Designing a nanobody against a DUF5615 protein

The target is a DUF5615 domain-containing protein from Alphaproteobacteria, possibly one domain of a longer chain.

Target sequence: MRFLIDECLSPSLVGLAHQNGHDASHVGHLGLGRTPDHLLMPVIIGGDYSFVTNNRRDFLRLYRSVNLHAGLLIILPAAVRAEQLTLFGRAIDAIAAHGGDLTCELLEVDATGAVSISPFPPMPQP

Starting nanobody sequence: EVQLVESGGGVVQPGGSLRLSCAASGFTISTNILYWYRQAAGIERELIARINRRGIANYVDSVKGRFTISRDNSENTMYLQMNSLRAEDTGLYYCAKRDESSPPPDGNIWGQGTLVTVSS

Here is the predicted structure of the unmutated complex.
């Protein structure tokens, strides 16, 4: 997969993704630090990135209007660097078990390390 | 060698239909994520559709309901069925896959494109 790691998360997550055979970049390494979230969306979608953030509220709102994306991954807010590495590792393992793809899906990792994967935006009910 | 070859482009009137093909070699389409992009004159390539490894397809709003991805795993070929074509659909159409020739994967592998012209 191709991950883009939000500025508020540790750049060390890039190395963990690489160790697991994924491409990854950090927002700061792309020179996009301090970019307003809504201006990041064209970069995320145009680059086909699976976006990793701890800002659940803002990015759920932004992704609600996006019908084609490579996945949104939410990591627990306030996690320290070592905890971020653990939670992202759990996310990577869950992605592999899920078929190696998060097309139009939301992955969330909670404080216990439990991973949920669901469609996002939510599917219209028939 | 990994290759993608698009075909099926042409000139069509508004409201018409075309089916594009993307013939793949050097990899198995059913175990890969595949993409359709298009490029209008003077604009960067835009992603318009994707089909994942589970066969689930997703589309941008501008083509949703009009375009359909399908694949034939026995022919190792992906298709884009384009219905109700509009002038703004005019452009060069590319299929793509992720370049996984080295870890980490880097960029996309592109076909050479097939031209679609929608004109009255």
């Amino acid at each position: 997969m191709r991950f883009l790691i939000d500025e508020c998360l540790s750049p060390s997550l890039v190395g963990l993704a690489h160790q697991n055979g994924h491409d990854a970049s950090h927002v700061g390494h792309l020179g996009l630090g301090r970019t307003p979230d809504h201006l990041l969306m064209p970069v995320i979608i145009g680059g086909d990135y699976s976006f990793v953030t701890n800002n659940r509220r803002d990015f759920l709102r932004l992704y609600r209007s996006v019908n084609l994306h490579a996945g949104l991954l939410i990591i627990l807010p306030a996690a320290v660097r070592a905890e971020q590495l653990t939670l992202f590792g759990r996310a990577i393992d869950a992605i592999a078990a899920h078929g190696g793809d998060l097309t139009c899906e939301l992955l969330e990792v909670d404080a216990t390390g439990a991973v949920s994967i669901s469609p996002f935006p939510p599917m219209p009910q028939p | 060698e990994v290759q993608l070859v698009e075909s099926g482009g042409g000139v069509v009137q508004p409201g018409g239909s075309l089916r594009l093909s993307c013939a793949a070699s050097g990899f198995t389409i059913s175990t890969n994520i595949l993409y359709w992009y298009r490029q209008a004159a003077g604009i960067e390539r835009e992603l318009i559709a994707r089909i994942n490894r589970r066969g689930i397809a997703n589309y941008v709003d501008s083509v949703k309901g009009r375009f359909t991805i399908s694949r034939d795993n026995s022919e190792n070929t992906m298709y884009l069925q384009m219905n109700s074509l509009r002038a703004e659909d005019t452009g060069l159409y590319y299929c793509a896959k992720r370049d996984e020739s080295s870890p980490p994967p880097d960029g996309n592998i592109w076909g050479q494109g097939t031209l679609v012209t929608v004109s009255s």

The site on the target consists mostly of loops, around Asp48, Asn67 to Ala70 and Gly99 to Cys104, bordered by helix and strand residues. Every structure and outcome here is computed from models of the two proteins together, and none is measured.

Each step edits the baseline, the best design so far. We begin with a nanobody that has no reliable placement on the target.

Q: What does N52H, in the binder's CDR2 loop, do?

A: Predicted binding is weaker. A small amide becomes an imidazole ring, but neither version settles on the target, so contacts offer no explanation. Asn52 stays.

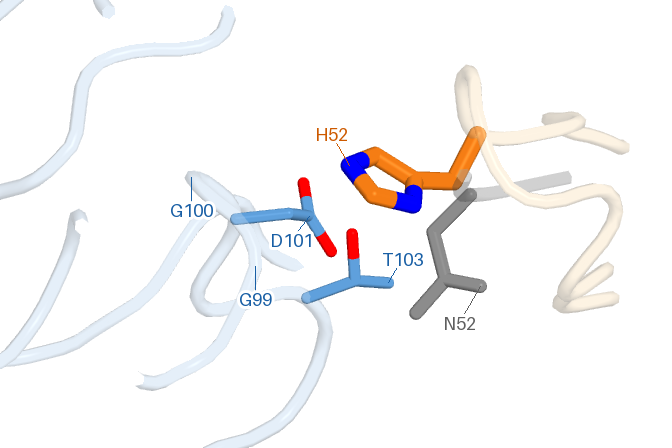
N52H near target Gly99, Gly100, Asp101 and Thr103, with the old side chain gray, the new one orange and target residues blue. Dashes in these pictures mark polar contacts in a single prediction; a bond that most other predictions lack is treated as absent in the text.

Q: How does R50H, in the same loop, fare?

A: The predicted effect is negative. Histidine is shorter than arginine and mostly uncharged. With the placement still uncertain, we cannot tell which difference matters.

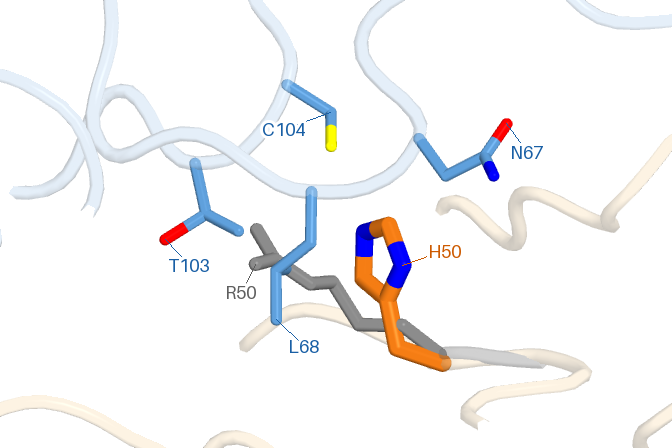
R50H with target Asn67, Leu68, Thr103 and Cys104, the old binder superimposed on the new pose.

Q: And R50Q?

A: Predicted binding is reduced again. Glutamine can form hydrogen bonds but has no charge, and no dependable complex emerges. The baseline keeps Arg50.

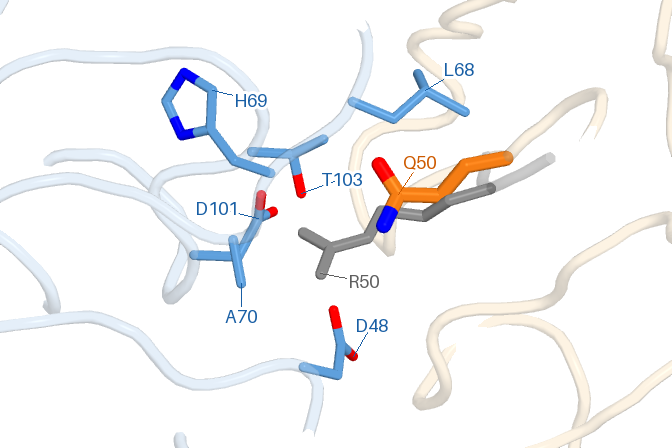
R50Q among target Asp48, Leu68, Ala70, Asp101 and Thr103.

Q: What about I33Y+N52K+R53Q+R98D, spread over all three CDRs?

A: The set is predicted to be damaging and is dropped. It adds an aromatic ring and rearranges charges, but it gives no trustworthy pose, and no single edit can be blamed.

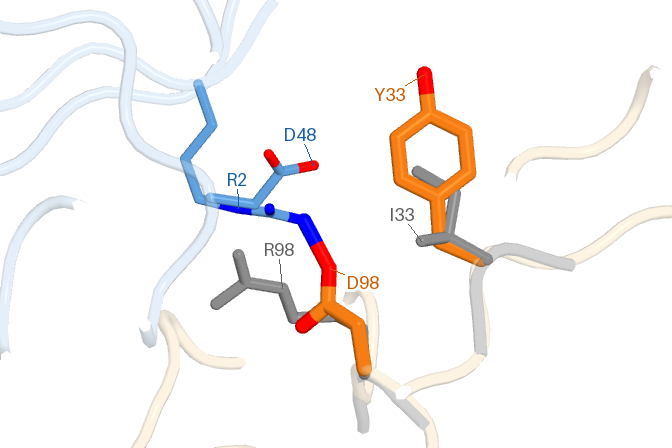
R98D and I33Y with target Arg2 and Asp48, the old binder superimposed on the new pose.

Q: What happens with P104T in CDR3?

A: Predicted binding is weaker. Threonine lifts proline's backbone constraint and adds a hydroxyl, yet the binder still finds no definite position. The starting design remains the baseline.

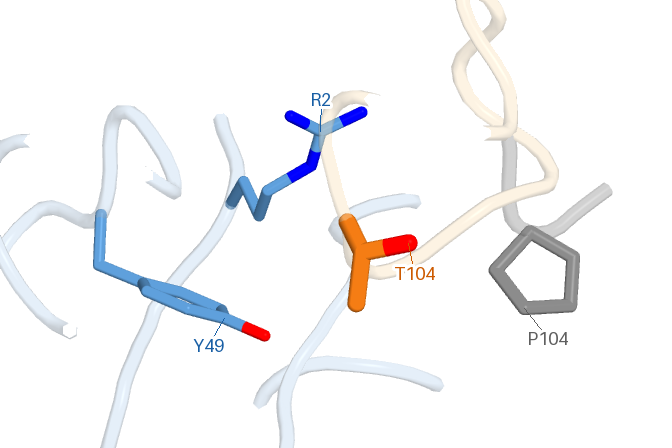
P104T with target Arg2 and Tyr49, the old binder superimposed on the new pose.

Q: How does I33T+N58G+Y59N+P104G compare?

A: Predicted binding is improved, and this becomes the baseline. There is now a credible pose to read. In CDR1, Thr33 hydrogen bonds to target Asp101, which an isoleucine side chain could not do. In CDR2, Gly58 grazes target Leu68, and the backbone of Asn59 bonds to target Asn67. In CDR3, the backbone of Gly104 bonds to target Arg2. The new hydroxyl and more flexible loops may help the binder fit, but the credit belongs to all four edits together.

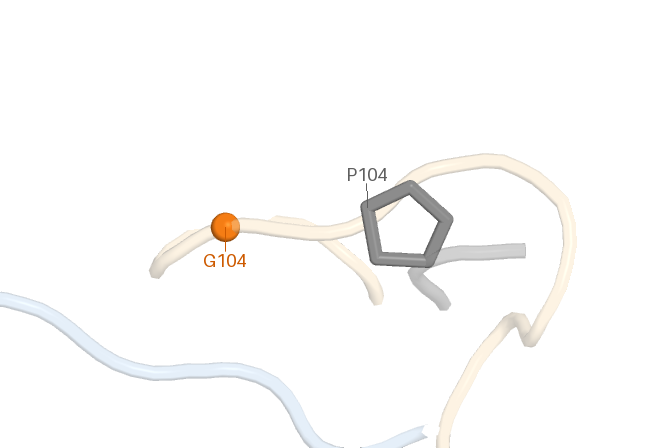
P104G, the old binder superimposed on the new pose, with no target residue near enough to draw.

Q: From there, what does G58S+N59D+D106N+G107E do?

A: The predicted effect is negative, so the baseline stands. Before the edits, binder Asn59 bonds to target Asn67, Gly58 brushes target Leu68, and CDR3's Asp106 and Gly107 skim target Arg2. Afterwards the placement is uncertain. Extra negative charge may suit this aspartate-bearing site poorly, or the two glycines may be missed. The step cannot separate these ideas.

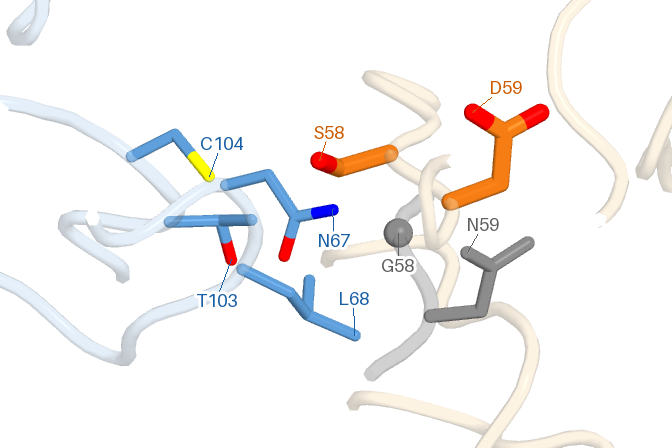
G58S and N59D beside target Asn67, Leu68, Thr103 and Cys104.

Q: What does R53Q in CDR2 do on its own?

A: It is predicted to be advantageous and is carried forward. Binder Arg53 hydrogen bonds to the backbone of target Gly100, whereas Gln53 bonds to that of Gly99. A backbone partner needs no charge, so the shorter amide may simply fit this loop better. Notice that the same edit was part of an earlier losing set: a group's outcome does not settle the worth of each member.

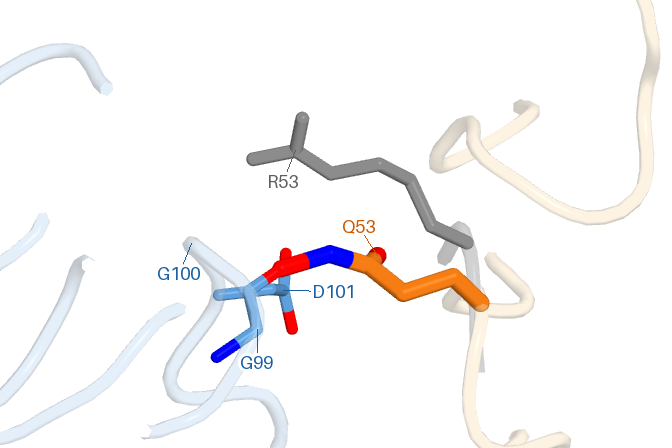
R53Q beside target Gly99, Gly100 and Asp101.

Q: What about N59R, further along CDR2?

A: Predicted binding is much stronger, and Arg59 joins the baseline. In the model preceding this edit, binder Asn59 has only glancing contact with target Asn67 and Leu68. Arg59 makes a backbone-to-backbone hydrogen bond with Asn67. That bond does not use the side chain, so it explains the gain only partly. Arginine may position the main chain better or complement the site's acidic groups.

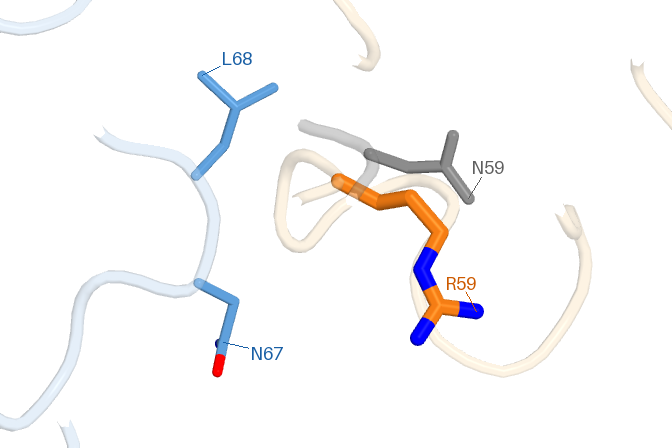
N59R beside target Asn67 and Leu68.

Q: How does T33P in CDR1 fare?

A: The predicted effect is strongly negative, and Thr33 stays. Threonine hydrogen bonds to target Asp101, while proline, with no donor, merely rests against it. Binder Arg98 gains packing against target Asp48, but binder Arg59 and Lys64 lose their hold on target Asn67. The cost seems to spread beyond the one missing bond.

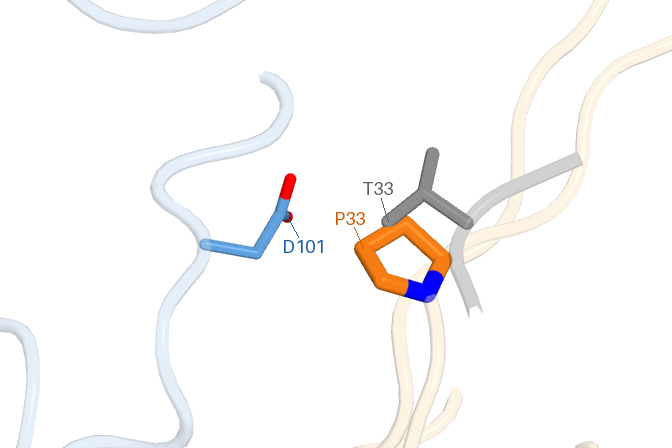
T33P beside target Asp101.

Q: What follows from R54T in CDR2?

A: Predicted binding is greatly reduced, so Arg54 is kept. This arginine lies against target His98 and hydrogen bonds to it, bonds to the backbone of target Asp101, and forms a salt bridge with target Glu105. Threonine holds no lasting contact, presumably because it has neither the reach nor the charge.

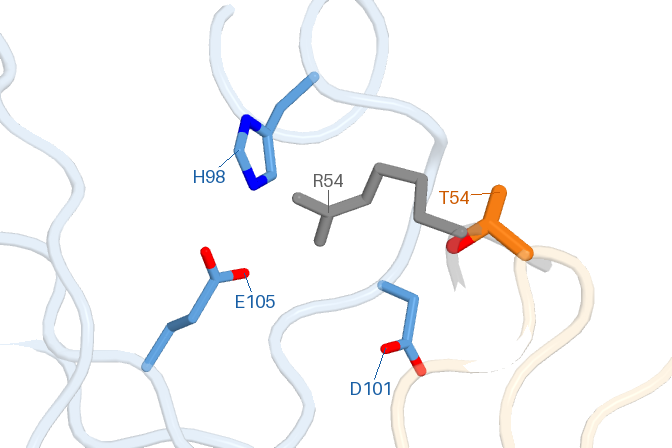
R54T with target His98, Asp101 and Glu105.

Q: What does N52D+R54N+G107R+N108F do across CDR2 and CDR3?

A: It is predicted to be very damaging and is discarded. In the baseline, binder Asn52 bonds to target Asp101 and nestles against it and Thr103, while Arg54 engages target His98, Asp101 and Glu105. Binder Gly107 and Asn108 only brush target Arg2. The variant has no reliable pose. Plausibly Asp52 repels target Asp101, Asn54 is too short and Arg107 repels target Arg2, though none of these is isolated.

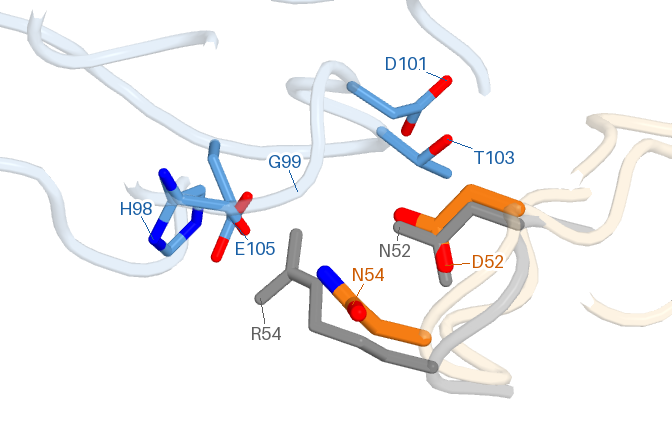
R54N and N52D with target His98, Asp101, Thr103 and Glu105, the variant superimposed on the earlier pose.

Q: Returning to binder position 50, what does R50N do?

A: Predicted binding is far weaker, and the edit is rejected. Arg50 forms salt bridges with target Asp48 and Asp101, lies against Leu68, Ala70 and Thr103, and hydrogen bonds to that threonine. With asparagine, the binder can no longer be placed with confidence. A long cation linking two acids appears to anchor the complex, which is also consistent with the earlier losses for histidine and glutamine.

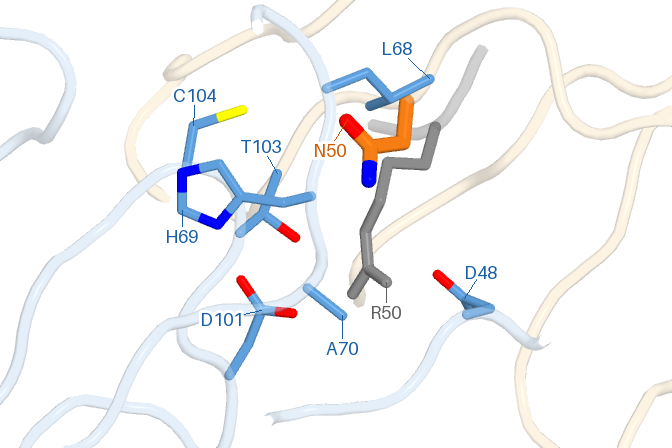
R50N among target Asp48, Leu68, Ala70, Asp101 and Thr103.

Q: How about R98Y in CDR3?

A: The predicted effect is negative, and Arg98 remains. The arginine presses against the like-charged target Arg2 but also forms a salt bridge with target Asp48. Tyrosine instead meets target Val43, Gly46 and Gly47 in a shifted pose. Binder Thr33 switches from target Asp101 to Asp48, and binder Tyr35 leaves Asp48 for the backbone of target Ile45. The salt bridge seems worth the nearby repulsion.

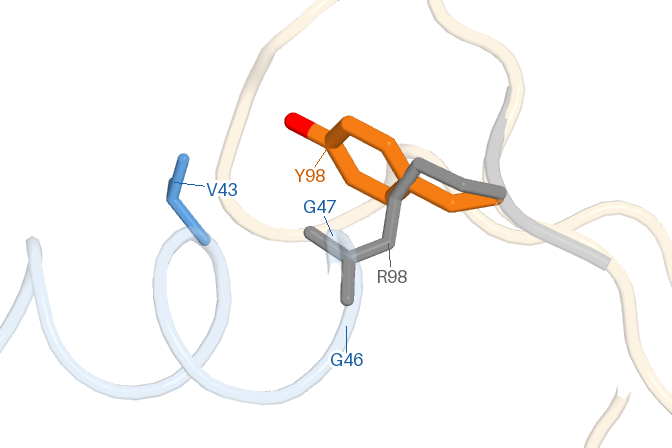
R98Y with target Val43, Gly46 and Gly47, the old binder superimposed on the new pose.

Q: What comes of R50V+G58R+P103N+G104Y?

A: Predicted binding is reduced, and the baseline holds. Binder Val50 still touches target Leu68 and Thr103 but makes no salt bridges. Where Gly58 made only light contact, Arg58 lies against target Asn67, Leu68 and Cys104 and bonds to the backbone of target Pro121. In CDR3, Pro103's faint contact with target Asp23 disappears, as do Gly104's backbone bonds to target Arg2 and Asp23.

The binder moves, its Tyr35 leaving target Asp48 and its Asn52 trading a bond to target Asp101 for one to the Thr103 backbone. The new contacts may partly offset losing Arg50, but four simultaneous edits leave that open.

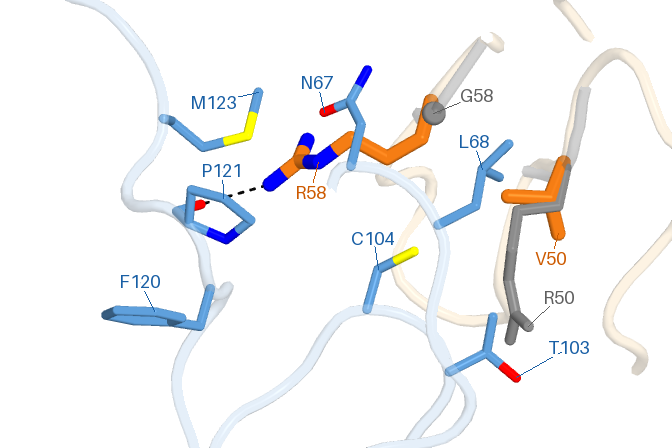
R50V and G58R with target Asn67, Leu68, Thr103, Cys104 and Pro121, the old binder superimposed on the new pose.

Q: What does Y35W, exchanging aromatic residues in CDR1, do?

A: Predicted binding is much weaker, so Tyr35 is retained. Tyrosine sits against target Asp48 and hydrogen bonds to it, while tryptophan finds no stable partner. Three more contacts go: binder Arg54 with the target Asp101 backbone, Ile56 with target Thr103, and Arg59 with target Asn67. The larger ring, lacking the hydroxyl, probably disturbs how the whole face is seated.

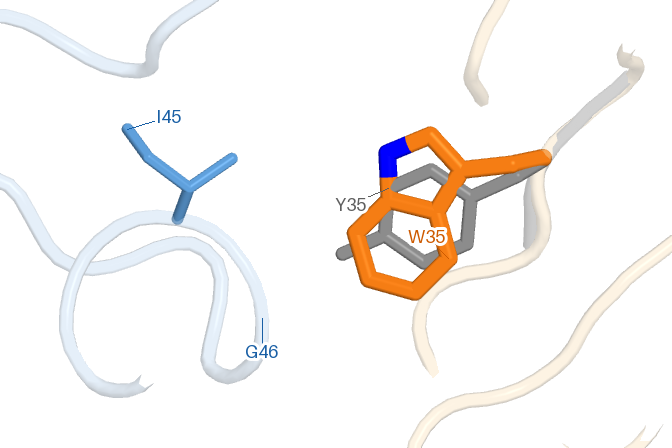
Y35W with target Ile45 and Gly46, the old binder superimposed on the new pose.

Q: How does Q53R+R59Y+G104P+D106A fare?

A: The predicted effect is strongly negative, and the set is dropped. Three of these edits restore starting residues. Binder position 53 loses its bond to target Gly99, and Tyr59 only grazes target Asn67 and Leu68. Pro104 leans on target Leu30 and Tyr49 in place of glycine's backbone bonds, while Ala106 brushes target Gly46 where aspartate had no steady partner. The pose shifts, and binder Thr33 loses its bond to target Asp101. Undoing the gains at 53 and 59 likely contributes, though each edit's share is unknown.

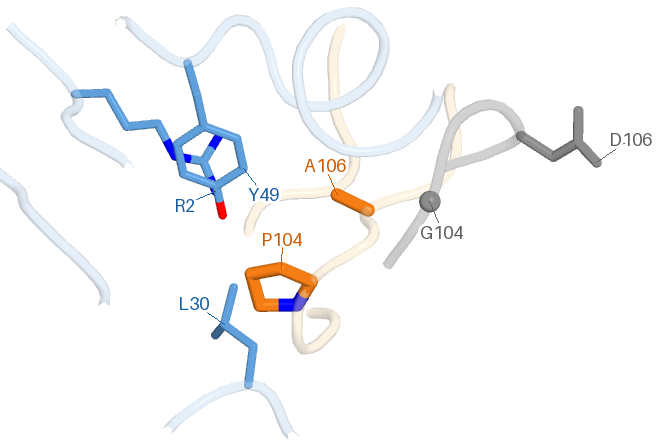
G104P and D106A with target Arg2, Leu30 and Tyr49, the old binder superimposed on the new pose.

The best design overall carries I33T+R53Q+N58G+Y59R+P104G, numbered sequentially along the chain rather than by an antibody scheme. Its predicted binding is far stronger than that of the starting design, and its interface is modelled with moderate confidence.

Final sequence: EVQLVESGGGVVQPGGSLRLSCAASGFTISTNTLYWYRQAAGIERELIARINQRGIAGRVDSVKGRFTISRDNSENTMYLQMNSLRAEDTGLYYCAKRDESSPGPDGNIWGQGTLVTVSS

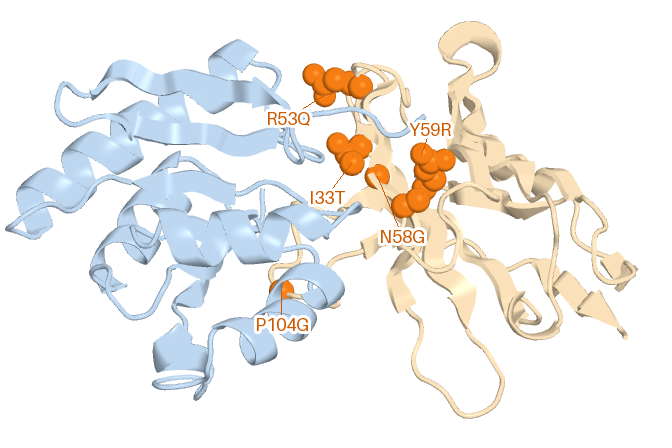
The final complex, with the target pale blue, the binder pale orange and side chains that differ from the start as orange spheres.

So what does this target want from a binder? The predictions favor long, positive side chains facing its acids: Arg50 between target Asp48 and Asp101, Arg54 at target Glu105 and His98, and Arg98 at target Asp48. Around them, they favor neutral hydrogen bond donors, with Tyr35 serving target Asp48, Thr33 and Asn52 serving target Asp101, and Gln53 reaching the target Gly99 backbone.

They also favor arginine at binder position 59, whose backbone meets target Asn67. Framework residues Leu47, Val60, Asp61 and Lys64 add contacts to target Asn67 or Leu68, although no step tests them. Glycines at binder positions 58 and 104 belong to the favored design, but their benefit is seen only within a group of edits.

The predictions argue against shortening or neutralizing the arginines at 50 and 54, and against tyrosine at 98, proline at 33 and tryptophan at 35. More tentatively, since the evidence comes from combined edits, they discourage bringing new acidic side chains toward this site.